Student: The target is an isochorismatase from Actinomycetes, or possibly one domain of it: MTSALILIDLMPRIIALPLAPHSGDEVLARCRELAQSFRASGQPVVLVRVERPNVAEQPPGSDFADDLVHGGDVVVVKRTIGAFYGTDLDEQLCKLGVDTLVIAGLVTTMGVESTARAAADYGYQLEFVADAMSGLAADEHEFTVERIFPRFGKVRNSADYS

The starting binder is a nanobody: EVQLVESGGGVVQPGRSLRLSCAASGFTFGDYKSHWVRQAPGKGLEWIGNIEPDGEVKYNPSLKSLVTISRDDSTNTLYLQMNSLRAEDTAIYYCAKSADNGGKKSIGLFGDYWGKGTLVTVSS

Structure prediction before any mutation:
Amino acid sequence: MTSALILIDLMPRIIALPLAPHSGDEVLARCRELAQSFRASGQPVVLVRVERPNVAEQPPGSDFADDLVHGGDVVVVKRTIGAFYGTDLDEQLCKLGVDTLVIAGLVTTMGVESTARAAADYGYQLEFVADAMSGLAADEHEFTVERIFPRFGKVRNSADYS
Amino acid sequence: EVQLVESGGGVVQPGRSLRLSCAASGFTFGDYKSHWVRQAPGKGLEWIGNIEPDGEVKYNPSLKSLVTISRDDSTNTLYLQMNSLRAEDTAIYYCAKSADNGGKKSIGLFGDYWGKGTLVTVSS
């Protein structure tokens, strides 16, 4: 049984926006700590970023935040809301023998939730690191972590993984 | 097709004022939260402020005394007024449409859209 950390869209252009209840910088810092803990225990870290389809040039800040991707990490580039559709994410997770996804990143009601719902359909066990996520509005984030995510898995905090 | 086009950049002397414009097509600024963001050379992206569909404006606290965001719905144009410009205000200035529509019912236009930016250089 293997857990993988899934970090959604820790990209400068998303991090820079006024997210709530946690700032992009707070989420990034917690996700860095999660990734460090997963790597230290030999557990896979998957980093996801999003590209806009049908543009000649991606918006500014579309790469990962500085010093986020380390050797041995899995990188997935999605072009849709969720990380599974049209990507090799499930194939990569299967190769690694992963049955449990620990999900964090940006933003709670969009890429995070969409990825979670698809992961549930694939049959993964899910854990949600609620203080390592944030949303476009605080009430949207809070509704999702309090009412939606408990239906799909366990809601945790970043401290539970240190 | 969604497009945002920033304009009004250029070289300007310190202490001067400058107004940037962002013309949008494919959506209406009154339907979506919209932002101004800048990136100084060698620095990260810095959020300047946003305007809600209802017209409410919020600013980065460190910049709020220096900038004013406004919107002209009749021309579908977003503005950034900058005053008392300093060398550190040299940056590429971007406007961006958020997916956040402030609760207005509109046809889904998911994801954020950004312009290519306009360069402002504050130099003697």
């Amino acid at each position: 049984m293997t857990s993988a950390l899934i970090l959604i869209d820790l990209m400068p252009r998303i991090i820079a926006l006024p997210l709530a209840p946690h700032s992009g910088d707070e989420v990034l810092a917690r996700c860095r700590e999660l990734a460090q803990s997963f790597r230290a225990s030999g557990q896979p870290v998957v980093l996801v970023r999003v590209e806009r389809p049908n543009v000649a040039e991606q918006p500014p800040g579309s790469d990962f935040a500085d010093d986020l991707v380390h050797g041995g990490d899995v990188v997935v580039v999605k072009r849709t809301i969720g990380a599974f559709y049209g990507t090799d994410l499930d194939e990569q997770l299967c190769k690694l023998g992963v049955d449990t996804l620990v999900i964090a990143g940006l933003v709670t009601t969009m890429g995070v939730e969409s990825t979670a719902r698809a992961a549930a359909d694939y049959g993964y066990q899910l854990e949600f690191v609620a203080d390592a996520m944030s949303g476009l509005a605080a009430d949207e984030h809070e509704f999702t972590v309090e009412r939606i995510f408990p239906r799909f898995g366990k809601v945790r905090n970043s401290a539970d993984y240190s | 097709e969604v497009q945002l086009v920033e304009s009004g950049g250029g070289v300007v002397q310190p202490g001067r004022s400058l107004r940037l414009s962002c013309a949008a097509s494919g959506f209406t600024f009154g339907d979506y939260k919209s932002h101004w963001v800048r990136q100084a050379p060698g620095k990260g992206l810095e959020w300047i402020g946003n305007i809600e569909p209802d017209g409410e404006v919020k600013y980065n606290p460190s910049l709020k005394s220096l900038v004013t965001i406004s919107r002209d719905d009749s021309t579908n144009t977003l503005y950034l007024q900058m005053n008392s410009l300093r060398a550190e205000d040299t940056a590429i200035y971007y406007c961006a449409k958020s997916a956040d529509n402030g609760g207005k019912k509109s046809i889904g236009l998911f994801g954020d859209y950004w312009g290519k930016g306009t360069l402002v250089t504050v130099s003697s």

Where do they meet?

Tutor: The site includes target helix residues P12, R13 and I14, strand residue V50, and loop residues such as L17, P18, R52, P60, I81 and L136. The binder's framework rests against it through L45, W47, Y94 and W114, with H35 of CDR1 on target L17 and P18. In CDR3, F110 lies against target I81 and D112 forms a salt bridge with target R13. Numbering is sequential, not an antibody scheme. All structures and outcomes here are computed, not measured, with each effect coming from a comparison of predicted interfaces.

Student: What happens with the binder swaps G30->S, D100->N and D112->A?

Tutor: G30 in CDR1 has no stable contact, D100 in CDR3 grazes target L136, and D112 pairs with target R13. The candidate ranks far worse than the start, which stays the template, our running best. No reliable pose emerges. Losing the salt bridge is a plausible cause, though the swaps aren't separated.

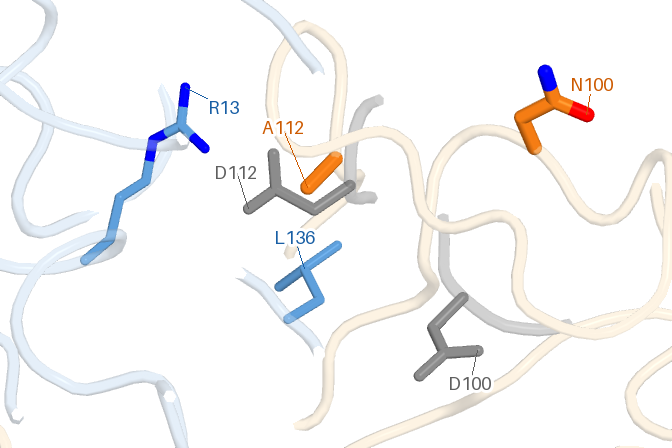
Binder swaps D112->A and D100->N near target R13 and L136, with old side chains gray, new ones orange and target residues blue. These views use one predicted model apiece and draw its polar contacts as dashes; the text counts only contacts that most of the models share.

Student: And T28->S, Y32->D, F110->Y and D112->A?

Tutor: The two CDR1 residues make no lasting contact, while F110 meets target I81 and D112 meets target R13. This one underperforms badly in silico and cannot be placed with confidence. The added hydroxyl or the missing charge could be responsible.

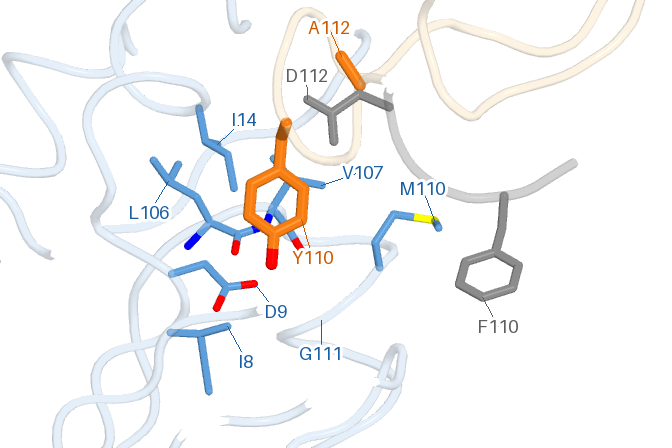
F110->Y and D112->A laid onto the template's pose, near target I14, V107 and M110.

Student: What about K58->Q, S106->E, I107->P and D112->A?

Tutor: K58 in CDR2 and S106 and I107 in CDR3 have no steady partner; only D112 does. The candidate is far inferior by the score, with no dependable pose. An acid at 106 apparently cannot stand in for the one at 112 here.

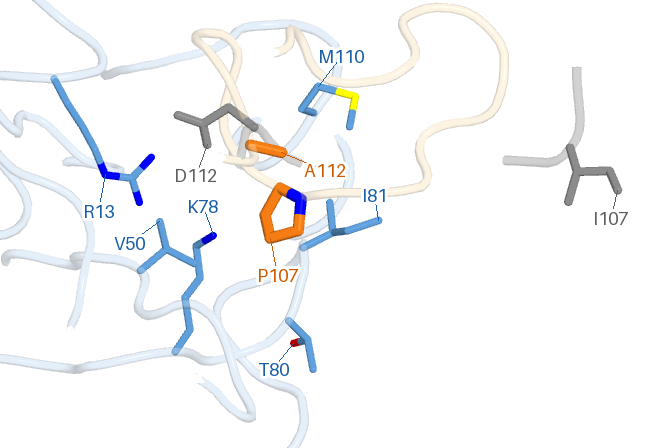
I107->P and D112->A overlaid on the template's pose, with target R13, V50, T80 and I81.

Student: How do D100->N, G108->P, F110->P and D112->A fare?

Tutor: All are in CDR3. G108 has no regular contact, and the others touch target L136 lightly, I81 and R13, respectively. The set is predicted to be strongly deleterious, and its placement is uncertain. Prolines restrict the backbone, but their effect is mixed with that of the lost salt bridge.

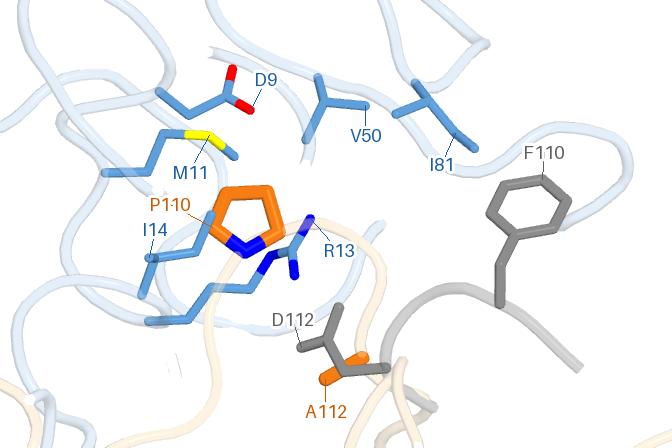
F110->P and D112->A placed on the template's pose, beside target R13, I14, V50 and I81.

Student: Suppose the swaps are D100->I, D112->Y and Y113->H?

Tutor: Besides D112's bridge, there are light touches from D100 to target L136 and from Y113, in CDR3, to target R52. This is expected to be a much weaker binder. No convincing pose appears; tyrosine can stack against arginine, but it lacks the negative charge that probably matters here.

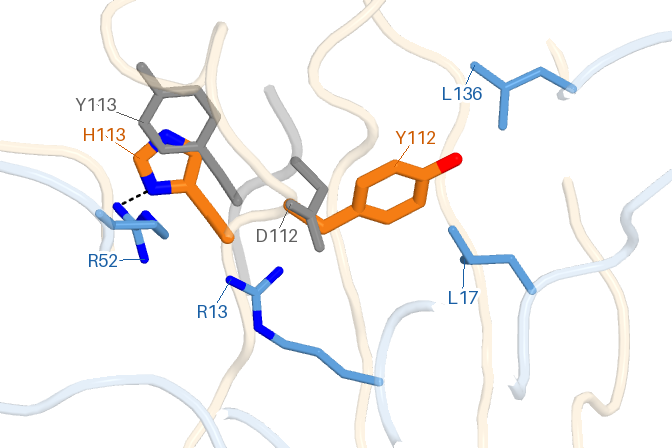
D112->Y and Y113->H with target R13, L17, R52 and L136.

Student: And N50->Y with D112->G?

Tutor: Binder N50, in CDR2, brushes target P18, and D112 holds target R13. The pair ranks far worse, leaving no trustworthy contacts to read. Glycine removes the charge and may loosen the loop, while the bulky tyrosine could add its own cost.

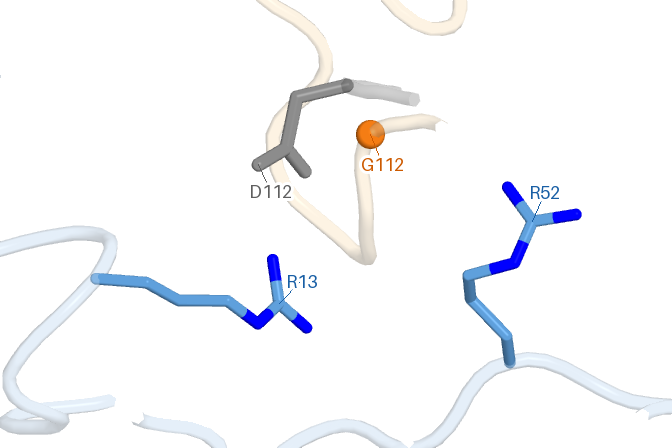
D112->G beside target R13 and R52.

Student: What do K33->I, K105->D, I107->P and D112->A do?

Tutor: K33 in CDR1 just reaches target L136, K105 and I107 in CDR3 lack steady contacts, and D112 has its bridge. The candidate underperforms in silico. In a shifted pose, I33 has no stable partner, D105 skims target R52 and P53, P107 rests on target V50, and F110 gains target L17. A112 makes a backbone hydrogen bond to target R52. These gains seem insufficient to repay the lost charge pair.

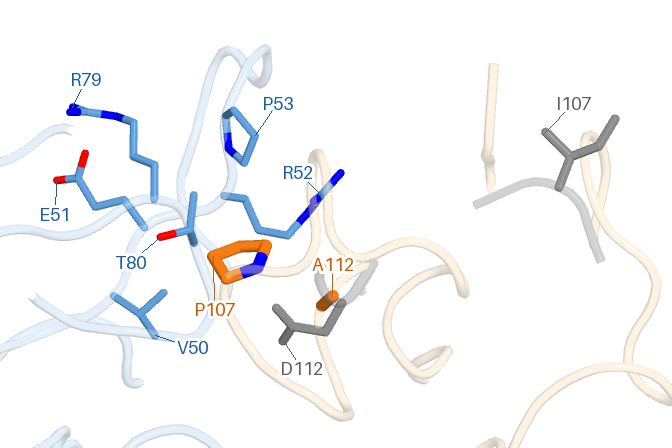
I107->P and D112->A near target V50, R52 and P53, with the old binder laid onto the new pose.

Student: How about G103->D with D112->A?

Tutor: G103 in CDR3 has no consistent contact, unlike D112 with target R13. The result is far inferior by the score, and the pose is unresolved. Net charge is preserved, which suggests that the acid's location matters.

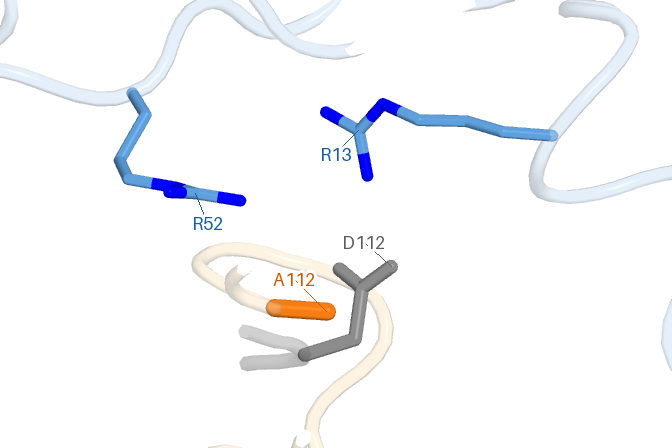
D112->A with target R13 and R52.

Student: And binder E52->R, V57->L, D100->N and D112->A?

Tutor: The two CDR2 residues don't engage the target steadily; D100 grazes target L136 and D112 bridges to target R13. The combination is predicted to be highly deleterious, with no reliable placement. Removing three acids and adding an arginine may suit this arginine-bearing site poorly.

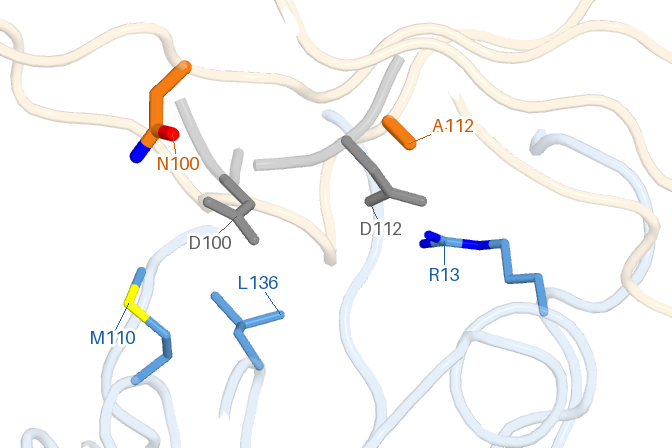
D112->A and D100->N among target R13, M110 and L136.

Student: What if only I107->P and D112->A are made?

Tutor: I107 has no firm contact to lose, whereas D112 has target R13. This candidate ranks far worse and finds no clear pose. That proline alone evidently doesn't compensate for the missing acid.

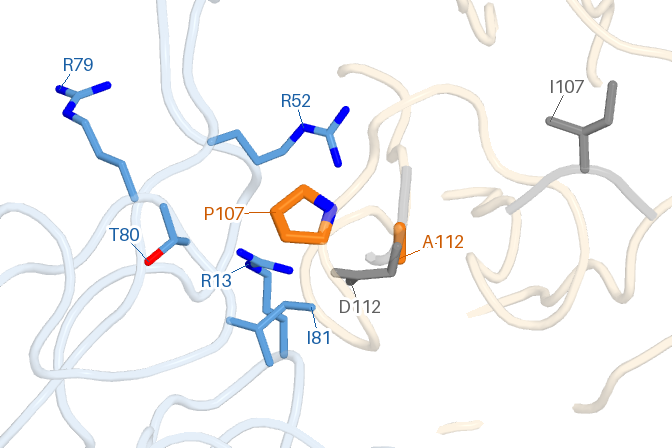
D112->A and I107->P near target R13, R52, T80 and I81.

Student: And D112->Y with Y113->W?

Tutor: D112 pairs with target R13, and Y113 lightly touches target R52. The candidate underperforms heavily in silico, so the start remains the template. With no credible pose, I can only infer that aromatic bulk is a poor substitute for the charge.

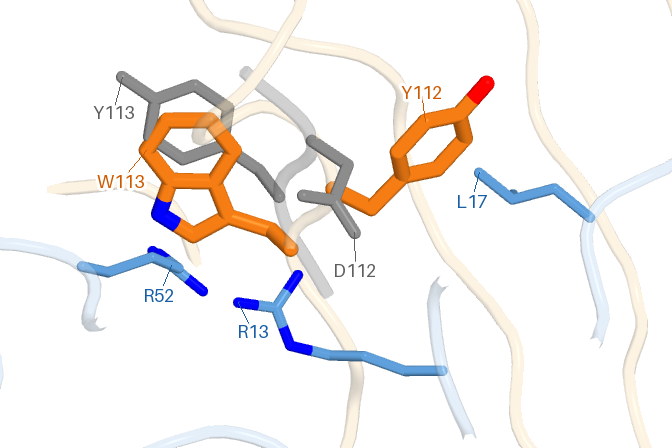
D112->Y and Y113->W beside target R13, L17 and R52.

Student: What comes of S98->D, I107->P, G108->P and F110->P?

Tutor: Of these CDR3 residues, only F110 has a steady contact, with target I81. This candidate outperforms the start in silico and becomes the template. The pose shifts: P107 lies against target P53 and T80, P108 against I81 and M110, and P110 against L17 and L136. Binder L109 gains target V50 and D112 gains target R52, while D98 has no stable partner.

The prolines probably stiffen the loop and present nonpolar rings to a largely nonpolar surface, though no single swap can take the credit. Each appears in earlier candidates that also lose D112, which is retained here.

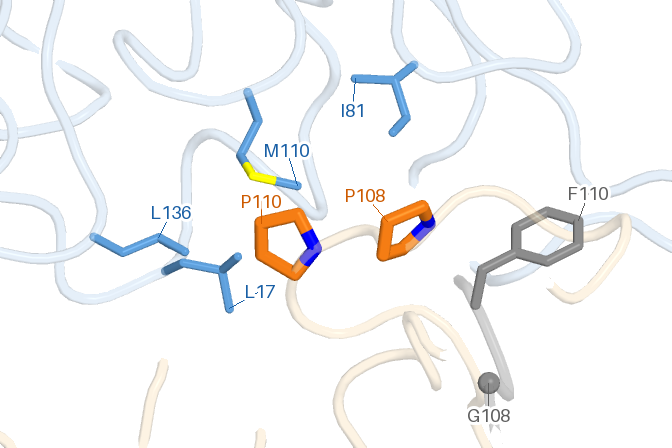
F110->P and G108->P with target L17, I81, M110 and L136, the old binder laid onto the new pose.

Student: On that template, what about H35->Y, P107->S and D112->S?

Tutor: H35 now only brushes target L17, P107 sits on target P53 and T80, and D112 bridges to target R13 while leaning on R52. A much weaker binder is expected, and the template stands. Y35 settles on target L17 and P18, but S107 has no lasting contact and S112 makes just a backbone hydrogen bond to target R52. Losing the ring and the charge likely outweighs the tyrosine's packing.

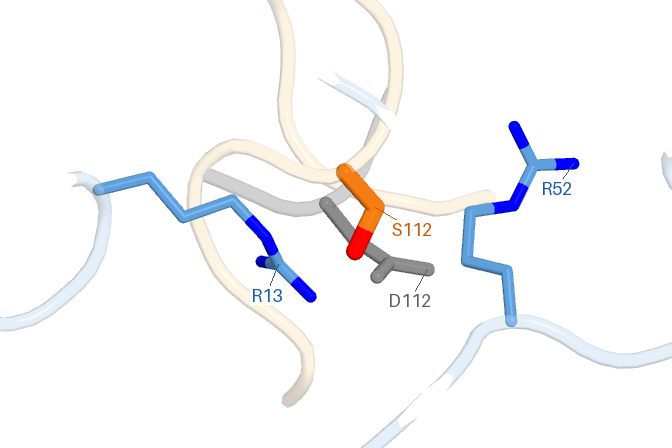
D112->S next to target R13 and R52.

Student: And K58->Q with G111->M?

Tutor: K58 has no steady contact, and G111 in CDR3 grazes target R13 and L17. The pair is predicted to be beneficial, and both swaps enter the template. M111 makes a backbone hydrogen bond to target R13 and packs against L17, although binder W114 loses its packing on R13. Q58 remains without a partner, so methionine covering a hydrophobic leucine is the likelier explanation, though it isn't isolated.

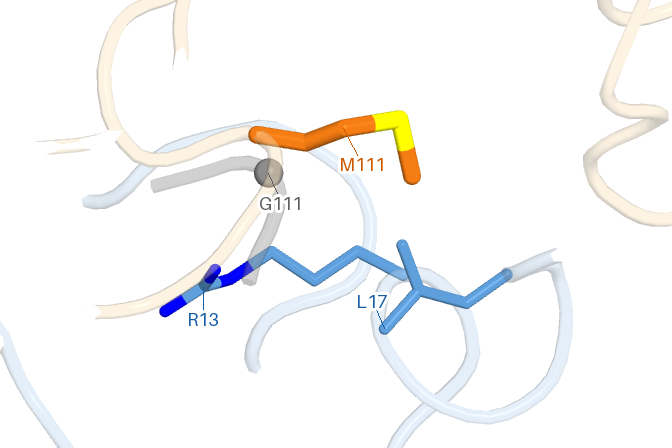
G111->M beside target R13 and L17.

Student: What happens with A99->S, L109->D and D112->A?

Tutor: In this template's CDR3, A99 has no regular contact, L109 rests on target V50, and D112 packs and forms a salt bridge with target R52. The candidate is superior by the score and becomes the template. The pose shifts, and D109 bridges to target R13 while touching I14 and V50. A112 lies against target R52 with a backbone hydrogen bond, and S99 has no steady partner. Binder P108 gains target V50 and T80, P110 gains target M110, and P107 loses target R79 and T80.

Alanine at 112 is probably tolerated now because D109 supplies an acid for target R13, though the swaps come together and the loop around them has changed too.

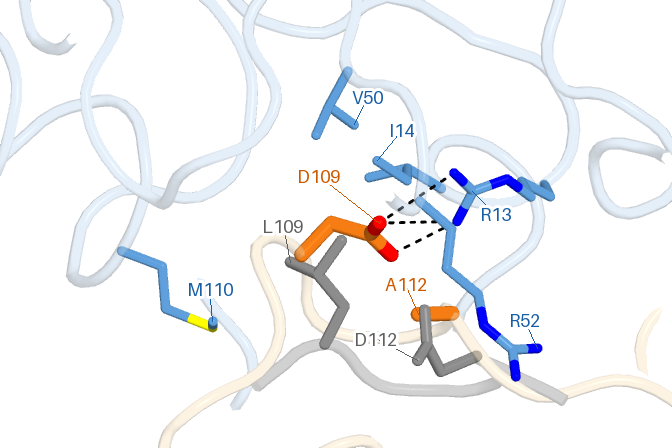
D112->A and L109->D with target R13, I14, V50 and R52.

Student: Which design is best overall?

Tutor: That one, which ranks far better than the start and has a confidently predicted interface: EVQLVESGGGVVQPGRSLRLSCAASGFTFGDYKSHWVRQAPGKGLEWIGNIEPDGEVQYNPSLKSLVTISRDDSTNTLYLQMNSLRAEDTAIYYCAKDSDNGGKKSPPDPMAYWGKGTLVTVSS

It carries K58->Q, S98->D, A99->S, I107->P, G108->P, L109->D, F110->P, G111->M and D112->A.

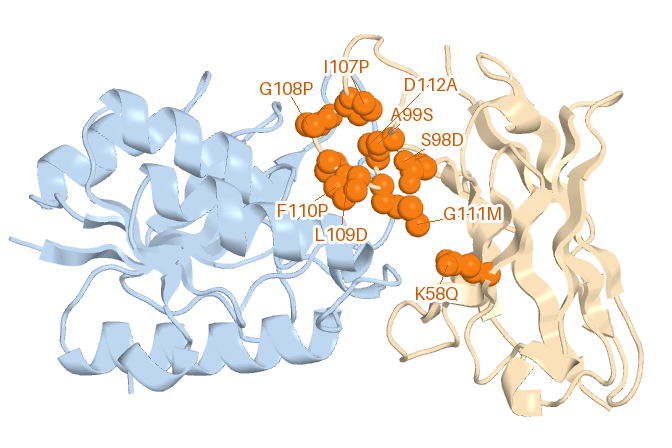
The final complex, with the target pale blue, the binder pale orange and side chains that differ from the start as orange spheres.

Student: So what does this target want from a binder?

Tutor: The predictions favor an acid within reach of target R13, supplied by binder D109 in the best design. Around it they favor rigid or nonpolar side chains: P108 against target V50, P53, R79 and T80, with a backbone hydrogen bond to K78; P110 in the hydrophobic patch of target I14, L17, V107, M110 and L136; and M111 over target L17. Binder A112 and Y113 meet target R52, while the hydrophobic and aromatic framework residues L45, W47, Y94 and W114 cover target P12, R13, P18, P59 and P60.

They disfavor removing D112 without a well-placed replacement. Every candidate lacking an acid at both 109 and 112 ranks worse, whether 112 becomes small, polar or aromatic, and acids at 103, 105 or 106 do not rescue the candidates that carry them.